User: The target is the primate protein ArfGAP with dual PH domains 2, possibly just one domain of it: MGDRERNKKRLLELLQAAGTGNAHCADCGAADPDWASYKLGIFICLNCSGVHRNFPDISKVKSVRLDFWDDSIVEGLKGTMDSS

The starting design is an antibody Fv: VH: QVQLQESGPGLVKPSETLSLTCTVSGGDSISGFQLWGWIRQPPGKGLEWIGSILSRGLTKYNPSLKSRVTISVDTSKNQFSLKMNSMTAADTAVYYCARLEVYFSGDSIYYGSLFIGYWGQGTLVTVSS VL: QSALTQPPSVSGAPGQRVAISCTGSSANINAGTAVHWYQQLPRTAPKLLIYGNDKRPSGVPDRFSGSQSGTSASLVITGLQPEDEADYFCQSYDSESYAQVFGTGTKVTVL

This is the structural model for those sequences.
Amino acid sequence: MGDRERNKKRLLELLQAAGTGNAHCADCGAADPDWASYKLGIFICLNCSGVHRNFPDISKVKSVRLDFWDDSIVEGLKGTMDSS
Amino acid sequence: QVQLQESGPGLVKPSETLSLTCTVSGGDSISGFQLWGWIRQPPGKGLEWIGSILSRGLTKYNPSLKSRVTISVDTSKNQFSLKMNSMTAADTAVYYCARLEVYFSGDSIYYGSLFIGYWGQGTLVTVSS
Amino acid sequence: QSALTQPPSVSGAPGQRVAISCTGSSANINAGTAVHWYQQLPRTAPKLLIYGNDKRPSGVPDRFSGSQSGTSASLVITGLQPEDEADYFCQSYDSESYAQVFGTGTKVTVL
């Protein structure tokens, strides 16, 4: 399994983890977010990801579905989520 | 209708700190998902964006002012504020608080364009020795 | 800071058409950005006139219309009325400075 497929699986597991609230956008509550702020450690919807791009000093966003996620970014996202 | 009202001193001495508050009324309470901003206009001149805040605490400031500016939100009081250090005569202006709105183009793109949906009435701040 | 360039003034008689240009660069006016417009009547706060290049909020008459092409935008007022005498400002986002930028402003005079 290549790095792309492994990390996509890891992100889907984070999205689906019970009791985390990750099934809803951390900002607006919309179901099934498919973006993340990997600096803030949250999953967000497309619209809220577009809002976050206005705040680049604090938030960095990637698409779970469309962008490449290397190991360090996935570990950083998970670590930030765990400590918040 | 959402209404915005600036409050604070109209006169500030050089080198002192400006502190303005915007009180939000007539609509939904301030929440973590709403966007707010401050804009200023020197007398007889154009508009200058000072900064934007998402209520959950994300800020972006005009790069030319960033070192002197802090914007914050107090959701319990339905207020957000502007603090600007080291005021000079060049900072004399009408200061507007604002509720920002987001426009997404039809390209399903990665950037939401911010615009000012609602303006406060404005408050003149004069910096004078 | 970049500013969007507007003519300092335009004028027209009642009933005529005036157009206000807003000229930027590929960093602040392009197919992926939007231009917004504000009207500022004398001694008042600005108010939203057009958003998203060409959309009118409720209460704005249809004689106001906006467009965007290339690195420029335009606000058109048809059927000019005396109450349209005001300052008009465009606004967009500049992707190089990550800043909201306003146009230099245009005073519309009704003759």

How does it sit on the target?

Reply: All structures and binding changes here are computed rather than measured, reflecting how a prediction model rates each variant's interface. Numbering runs sequentially along each chain, and binder residues are marked VH or VL.

CDR-H3 lies along the target helix spanning Leu46 to Asn54 and reaches Trp35 on a strand. CDR-H2 gathers around Phe55 in the following target loop, with salt bridges to target Asp27 and Asp57. CDR-H1 touches target Asp27, Cys28, Val51 and Phe55, while VL Tyr98 rests against target Pro56.

User: Each trial mutates the best design so far, the template. What comes of tyrosine in place of VH Leu54 and aspartate in place of VH Leu58?

Reply: Predicted affinity decreases. Both CDR-H2 leucines contact target Phe55, and VH Leu58 also meets target Leu40, His52 and Ile58. The variant cannot be placed reliably. A charge probably suits this greasy patch poorly, though the tyrosine may share the blame.

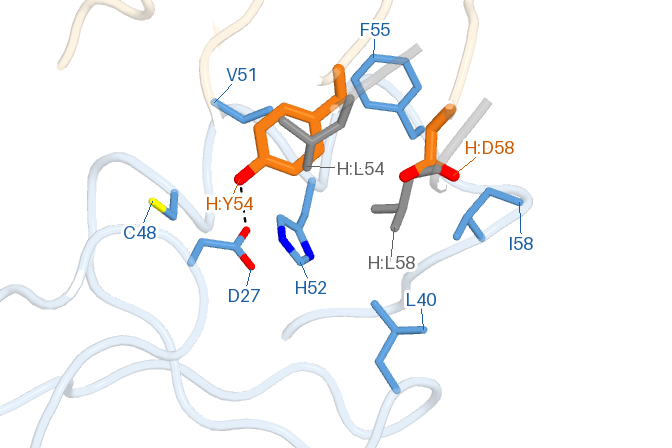
Tyrosine in place of VH Leu54 and aspartate in place of VH Leu58, with old side chains gray, new ones orange, and target residues including Leu40, His52 and Phe55 blue. Dashes in these pictures mark polar contacts in a single prediction; the discussion ignores those that don't recur across predictions.

User: And histidine in place of VH Phe33, with leucine in place of VH Phe104?

Reply: This scores far below the template. VH Phe33 in CDR-H1 lies against target Asp27 and Cys28, and VH Phe104 in CDR-H3 against target Asn47. The new contacts are uncertain, and neither mutation can be singled out.

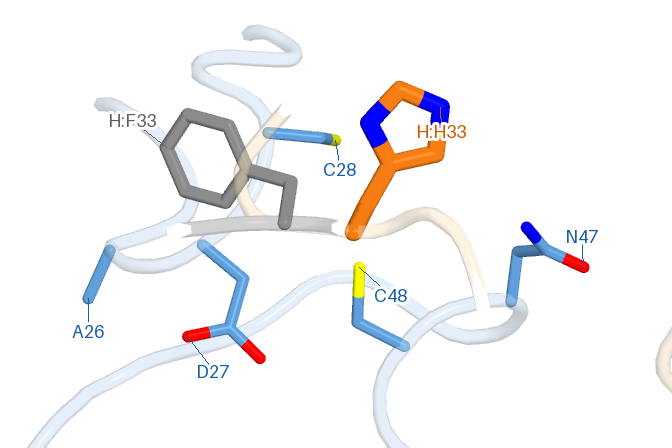
Histidine in place of VH Phe33, near target Ala26, Asp27 and Cys28.

User: What about tryptophan in place of VH Phe33 and phenylalanine in place of VH Leu58?

Reply: Predicted affinity decreases sharply, and no dependable binding geometry emerges. Both side chains grow, so they may crowd the target's Asp27 loop and the patch around Phe55.

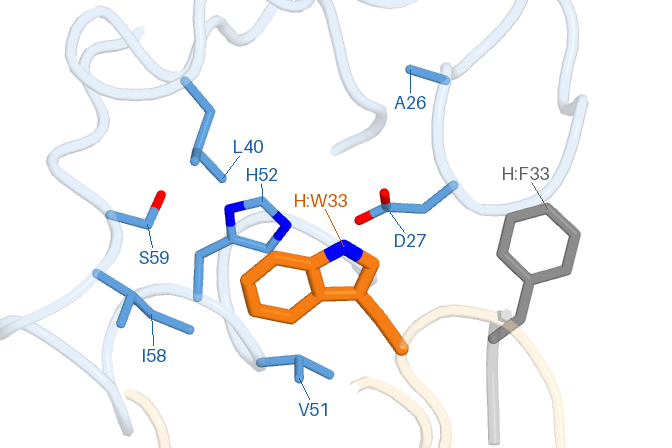
Tryptophan in place of VH Phe33, with target residues including Ala26 and Asp27.

User: Valine in place of VH Tyr110 and leucine in place of VH Tyr111?

Reply: The pair is expected to reduce affinity greatly. In CDR-H3, VH Tyr110 contacts target Trp35 and Arg53, its backbone bonding to the latter, while VH Tyr111 hydrogen-bonds to target Asn54. The variant's placement is unclear, but losing the rings and hydroxyls plausibly weakens these contacts.

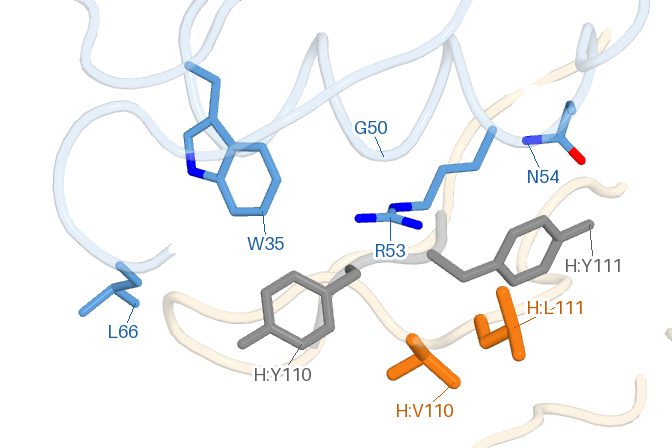
Valine in place of VH Tyr110 and leucine in place of VH Tyr111, overlaid on the template's pose by target Trp35, Arg53 and Asn54.

User: How does leucine in place of VH Arg56 fare with histidine in place of VH Tyr110?

Reply: It scores far below the template, without a trustworthy pose. Leucine cannot keep the CDR-H2 salt bridge to target Asp27, and histidine offers target Trp35 a smaller ring. Either could matter.

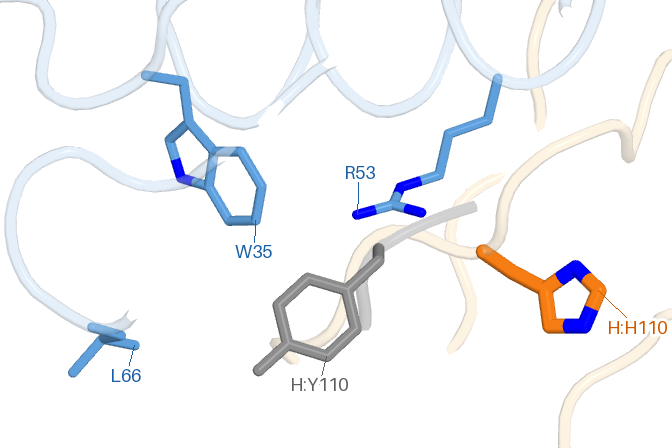
Histidine in place of VH Tyr110, overlaid on the template's pose by target Trp35, Arg53 and Leu66.

User: What does methionine in place of VH Leu58 do alone?

Reply: It decreases predicted affinity. Methionine is still hydrophobic, so the patch of target Leu40, His52, Phe55 and Ile58 seems to prefer leucine's compact, branched shape, although no reliable structure confirms this.

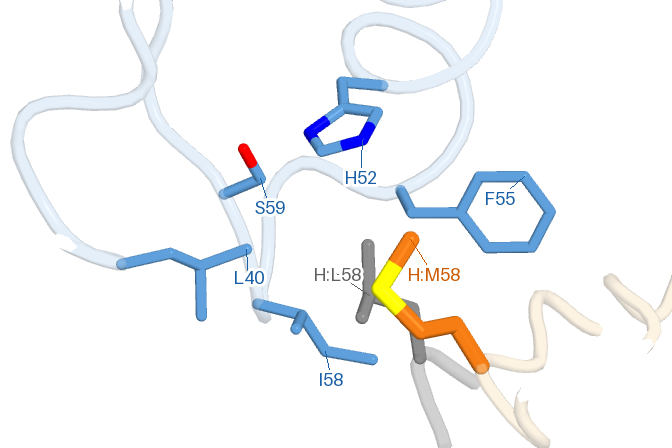
Methionine in place of VH Leu58, among target Leu40, His52, Phe55 and Ile58.

User: And serine in place of VH Arg56?

Reply: A large decrease in predicted affinity follows, and the pose becomes uncertain. Short, neutral serine cannot form the salt bridge to target Asp27, which suggests that this template leans heavily on it.

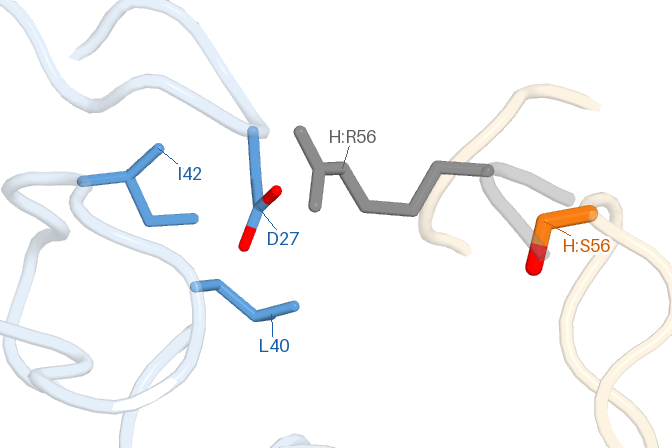
Serine in place of VH Arg56, near target Asp27, Leu40 and Ile42.

User: What about methionine in place of VH Ile53 and phenylalanine in place of VH Leu114?

Reply: The variant scores far below the template. VH Ile53 in CDR-H2 only grazes target Phe55, while VH Leu114 in CDR-H3 rests on target Asn54. A ring might crowd that helix, or methionine might disturb CDR-H2, but the modelled complex is too uncertain to tell.

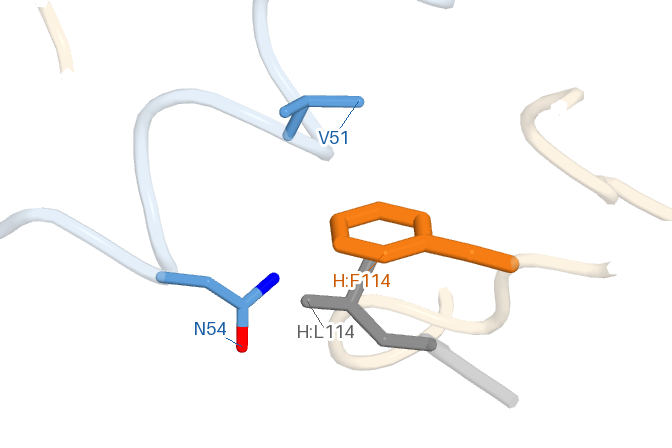
Phenylalanine in place of VH Leu114, beside target Val51 and Asn54.

User: Glycine in place of VH Phe33, with serine in place of VH Gly112?

Reply: Predicted affinity increases, and both mutations enter the template. VH Gly33 gives up most contact with target Asp27 and Cys28. VH Gly112 bonds through its backbone to target Gly50 and Asn54, whereas serine nestles against Gly50 and hydrogen-bonds to its backbone. Having no side chain, target Gly50 plausibly leaves room for a small polar group.

CDR-H3 also gains contacts with target Trp35, Leu46 and Gly50, while CDR-H2 loses some with His52 and Phe55, and VH Lys66 loses its salt bridge to target Asp57. The binder seems to resettle, and neither mutation alone can be credited.

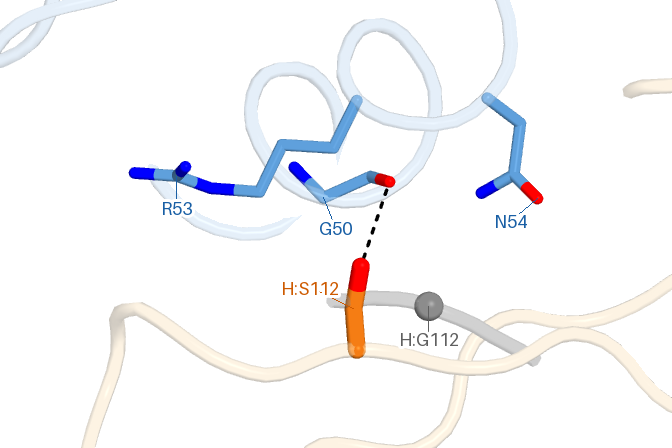
Serine in place of VH Gly112, beside target Gly50, Arg53 and Asn54.

User: What follows from proline in place of VH Ser52 and asparagine in place of VL Tyr98?

Reply: Predicted affinity holds about level, so the template stays. Proline engages target Phe55 more fully, and the CDR-L3 asparagine reaches target Asp57 as well as Pro56. Losses may offset the gains: VH Leu58 leaves target Phe55, and VH Tyr110 loses its bond to target Arg53.

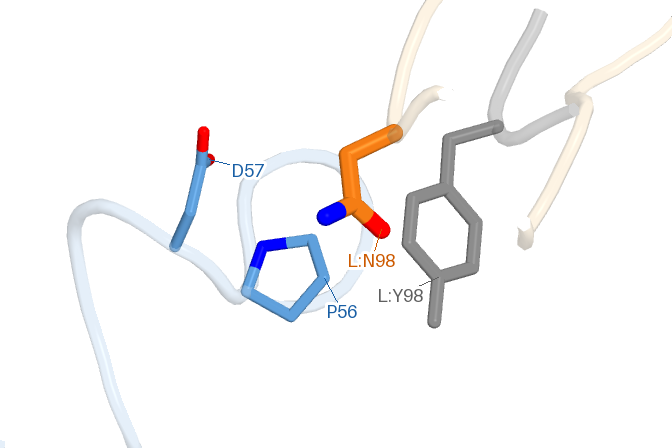
Asparagine in place of VL Tyr98, beside target Pro56 and Asp57.

User: And serine in place of VH Arg56, now with histidine in place of VH Tyr111?

Reply: This scores about even with the template and is not kept. The salt bridge to target Asp27 disappears, and neither residue at VH 111 holds a lasting contact. The revised interface may depend less on that bridge than the starting one does.

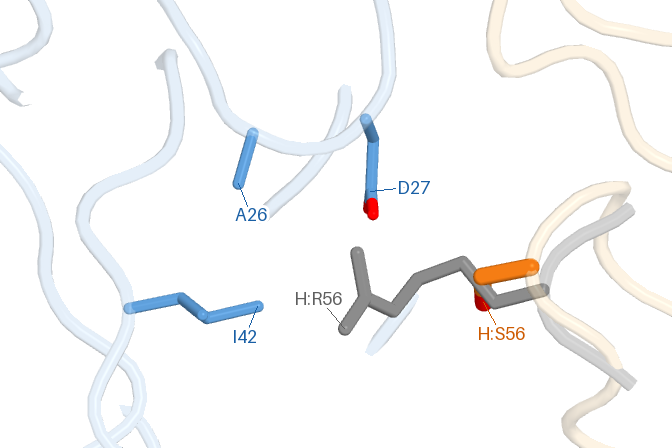
Serine in place of VH Arg56, near target Ala26, Asp27 and Ile42.

User: What about proline in place of VH Ile109?

Reply: It is expected to enhance affinity and is carried forward. Isoleucine touches target Trp35 and Leu46; proline keeps only Trp35, and the backbone bond from VH Tyr110 to target Arg53 goes too. The contacts do not explain the gain, but proline may stiffen CDR-H3 in a useful shape.

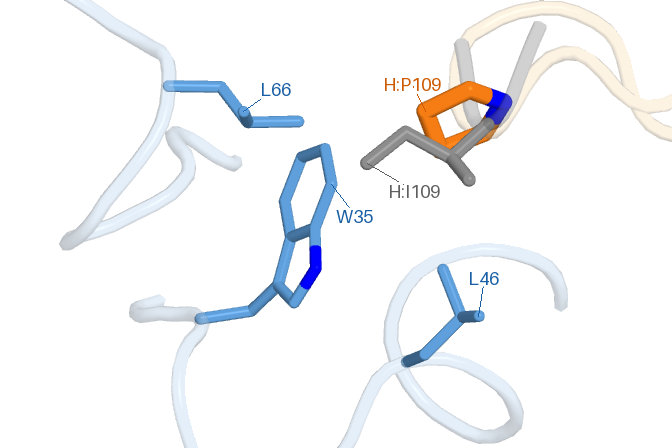
Proline in place of VH Ile109, near target Trp35, Leu46 and Leu66.

User: Arginine in place of VH Gly33 and histidine in place of VH Tyr110?

Reply: Together they score below the template. Arginine trades glycine's backbone hydrogen bond with target Asp27 for contact with Cys28. Histidine retains tyrosine's contacts with target Trp35 and Asp67 and adds Arg53 and Leu66, while VH Leu58 slips off target Phe55. Extra contacts evidently need not improve a prediction, though which mutation costs more is unresolved.

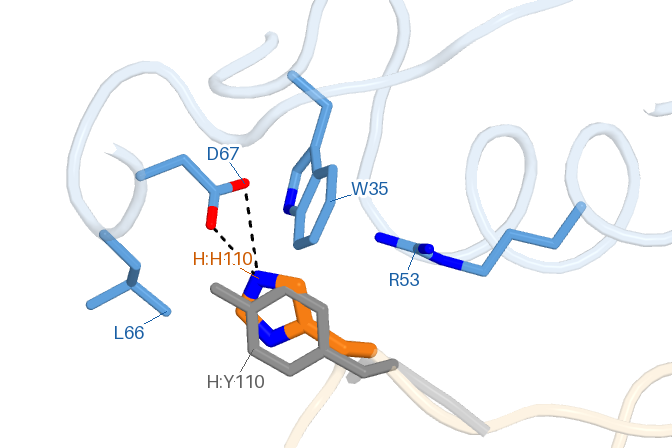
Histidine in place of VH Tyr110, among target Trp35, Arg53, Leu66 and Asp67.

User: How does serine in place of VH Arg56 fare with isoleucine in place of VL Thr33?

Reply: Expected affinity is essentially unchanged, and neither is adopted. The bridge to target Asp27 goes, as do the contacts of VH Leu54 with target Val51 and Phe55. VL 33, in CDR-L1, has no persistent target contact either way.

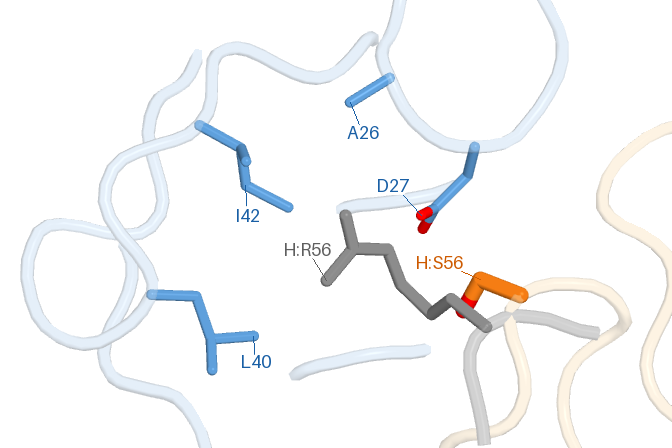
Serine in place of VH Arg56, with target Ala26, Asp27, Leu40 and Ile42.

User: And glycine in place of VH Asp107, with histidine in place of VL Tyr93?

Reply: This scores above the template and replaces it. VH 107 in CDR-H3 has no stable contact before or after, and VL 93 in CDR-L3 loses a faint touch on target Asn54. The benefit looks indirect: VH Ser112 now hydrogen-bonds to that asparagine and VL Tyr98 leans on it, although VH Leu54 loses target Phe55.

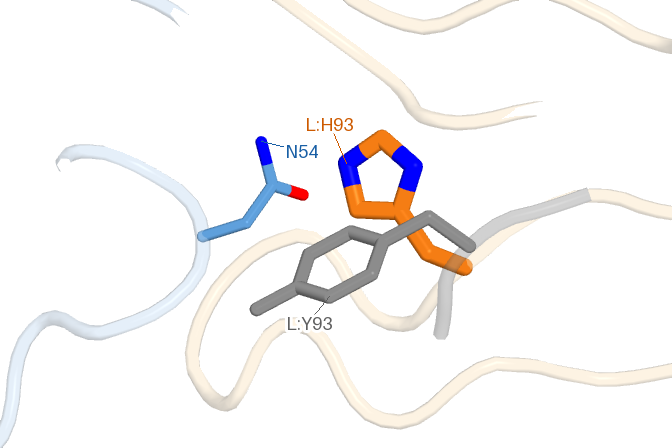
Histidine in place of VL Tyr93, near target Asn54.

User: What about serine in place of VH Ile30 and valine in place of VH Gln34?

Reply: Predicted affinity hardly moves, and the template stands. That fits CDR-H1 positions where neither the old nor the new residues consistently reach the target.

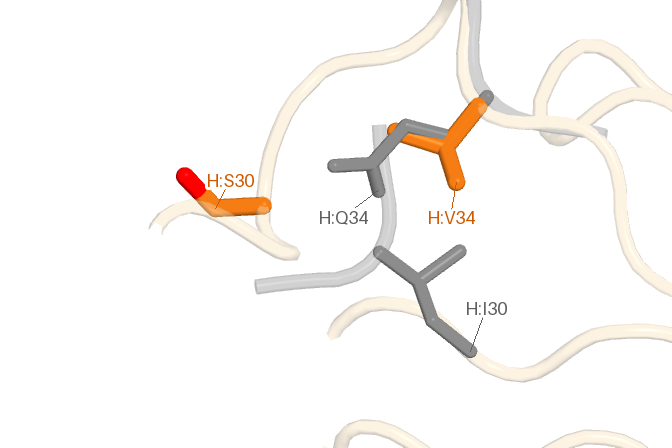
Serine in place of VH Ile30 and valine in place of VH Gln34, with no target residue close enough to draw.

User: Alanine in place of VH Leu35 and asparagine in place of VH Gly106?

Reply: Predicted affinity increases, and both join the template. In CDR-H1, alanine keeps target Phe55 but lets go of Val51, while VH 106 in CDR-H3 still lacks a lasting contact. VH Ser52 now meets target Phe55, and VH Arg56 bonds to the backbone of target Ala26. The smaller side chain may let CDR-H2 settle closer, though asparagine could also contribute.

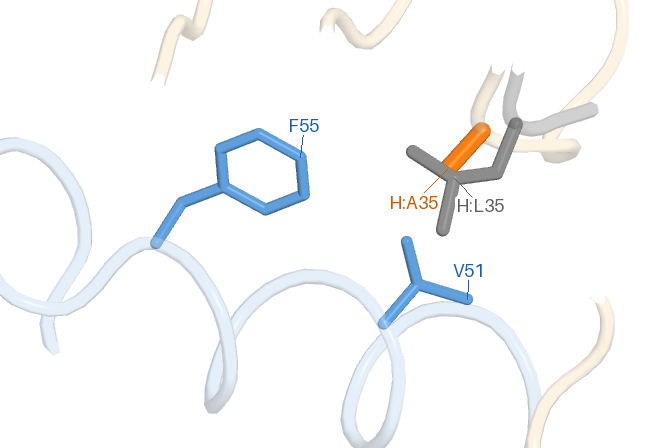
Alanine in place of VH Leu35, beside target Val51 and Phe55.

User: And serine in place of VH Arg56, with threonine in place of VL Ser97?

Reply: It scores on a par with the template, which is retained. Serine gives up target Ala26 and Asp27, and VL 97 in CDR-L3 only brushes target Pro56 in either form. VH Ser112 gains a backbone bond to target Asn54, while VH Leu58 loses target Phe55.

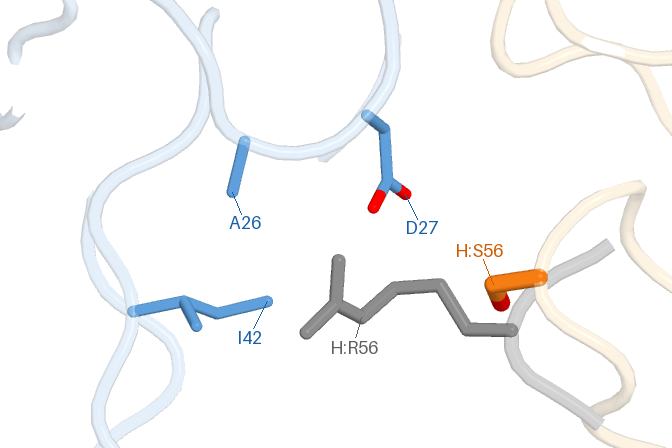
Serine in place of VH Arg56, alongside target Ala26, Asp27 and Ile42.

User: Which design comes out best overall?

Reply: The current template, which scores far above the start and has a confidently predicted interface: VH: QVQLQESGPGLVKPSETLSLTCTVSGGDSISGGQAWGWIRQPPGKGLEWIGSILSRGLTKYNPSLKSRVTISVDTSKNQFSLKMNSMTAADTAVYYCARLEVYFSNGSPYYSSLFIGYWGQGTLVTVSS VL: QSALTQPPSVSGAPGQRVAISCTGSSANINAGTAVHWYQQLPRTAPKLLIYGNDKRPSGVPDRFSGSQSGTSASLVITGLQPEDEADYFCQSHDSESYAQVFGTGTKVTVL

It carries VH Gly33, Ala35, Asn106, Gly107, Pro109 and Ser112, plus VL His93.

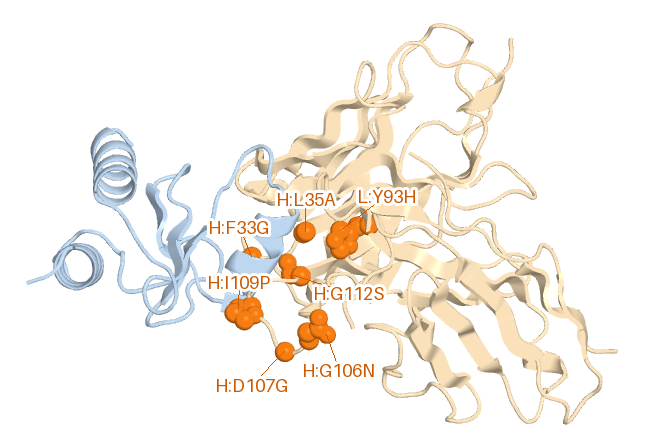
The whole final complex, with the target pale blue, the binder pale orange, and side chains that differ from the start as orange spheres.

User: What does this target want from a binder?

Reply: The predictions favor hydrophobic cover around target Phe55 from VH Leu54 and Leu58, with small neighbors at VH 35 and 52. Positive side chains flank it: VH Lys60 pairs with target Asp57, and VH Arg56 with target Asp27. That arginine matters greatly at the start but appears replaceable in later templates.

Along the target helix, they favor nonpolar VH Val102, Phe104 and Leu114, with small, polar VH Ser112 bonding to target Gly50 and Asn54. VH Pro109 and Tyr110 set their rings against target Trp35, the tyrosine also bonding to Asp67, and VL Tyr98 covers target Arg53, Asn54 and Pro56. Of the retained mutations, only the proline shows its benefit alone.

The predictions argue against replacing VH Leu58, even with methionine. Less certainly, because these mutations come in pairs, they disfavor histidine, tryptophan or arginine at VH 33, smaller residues at VH 104 and 110, and an aromatic ring at VH 114.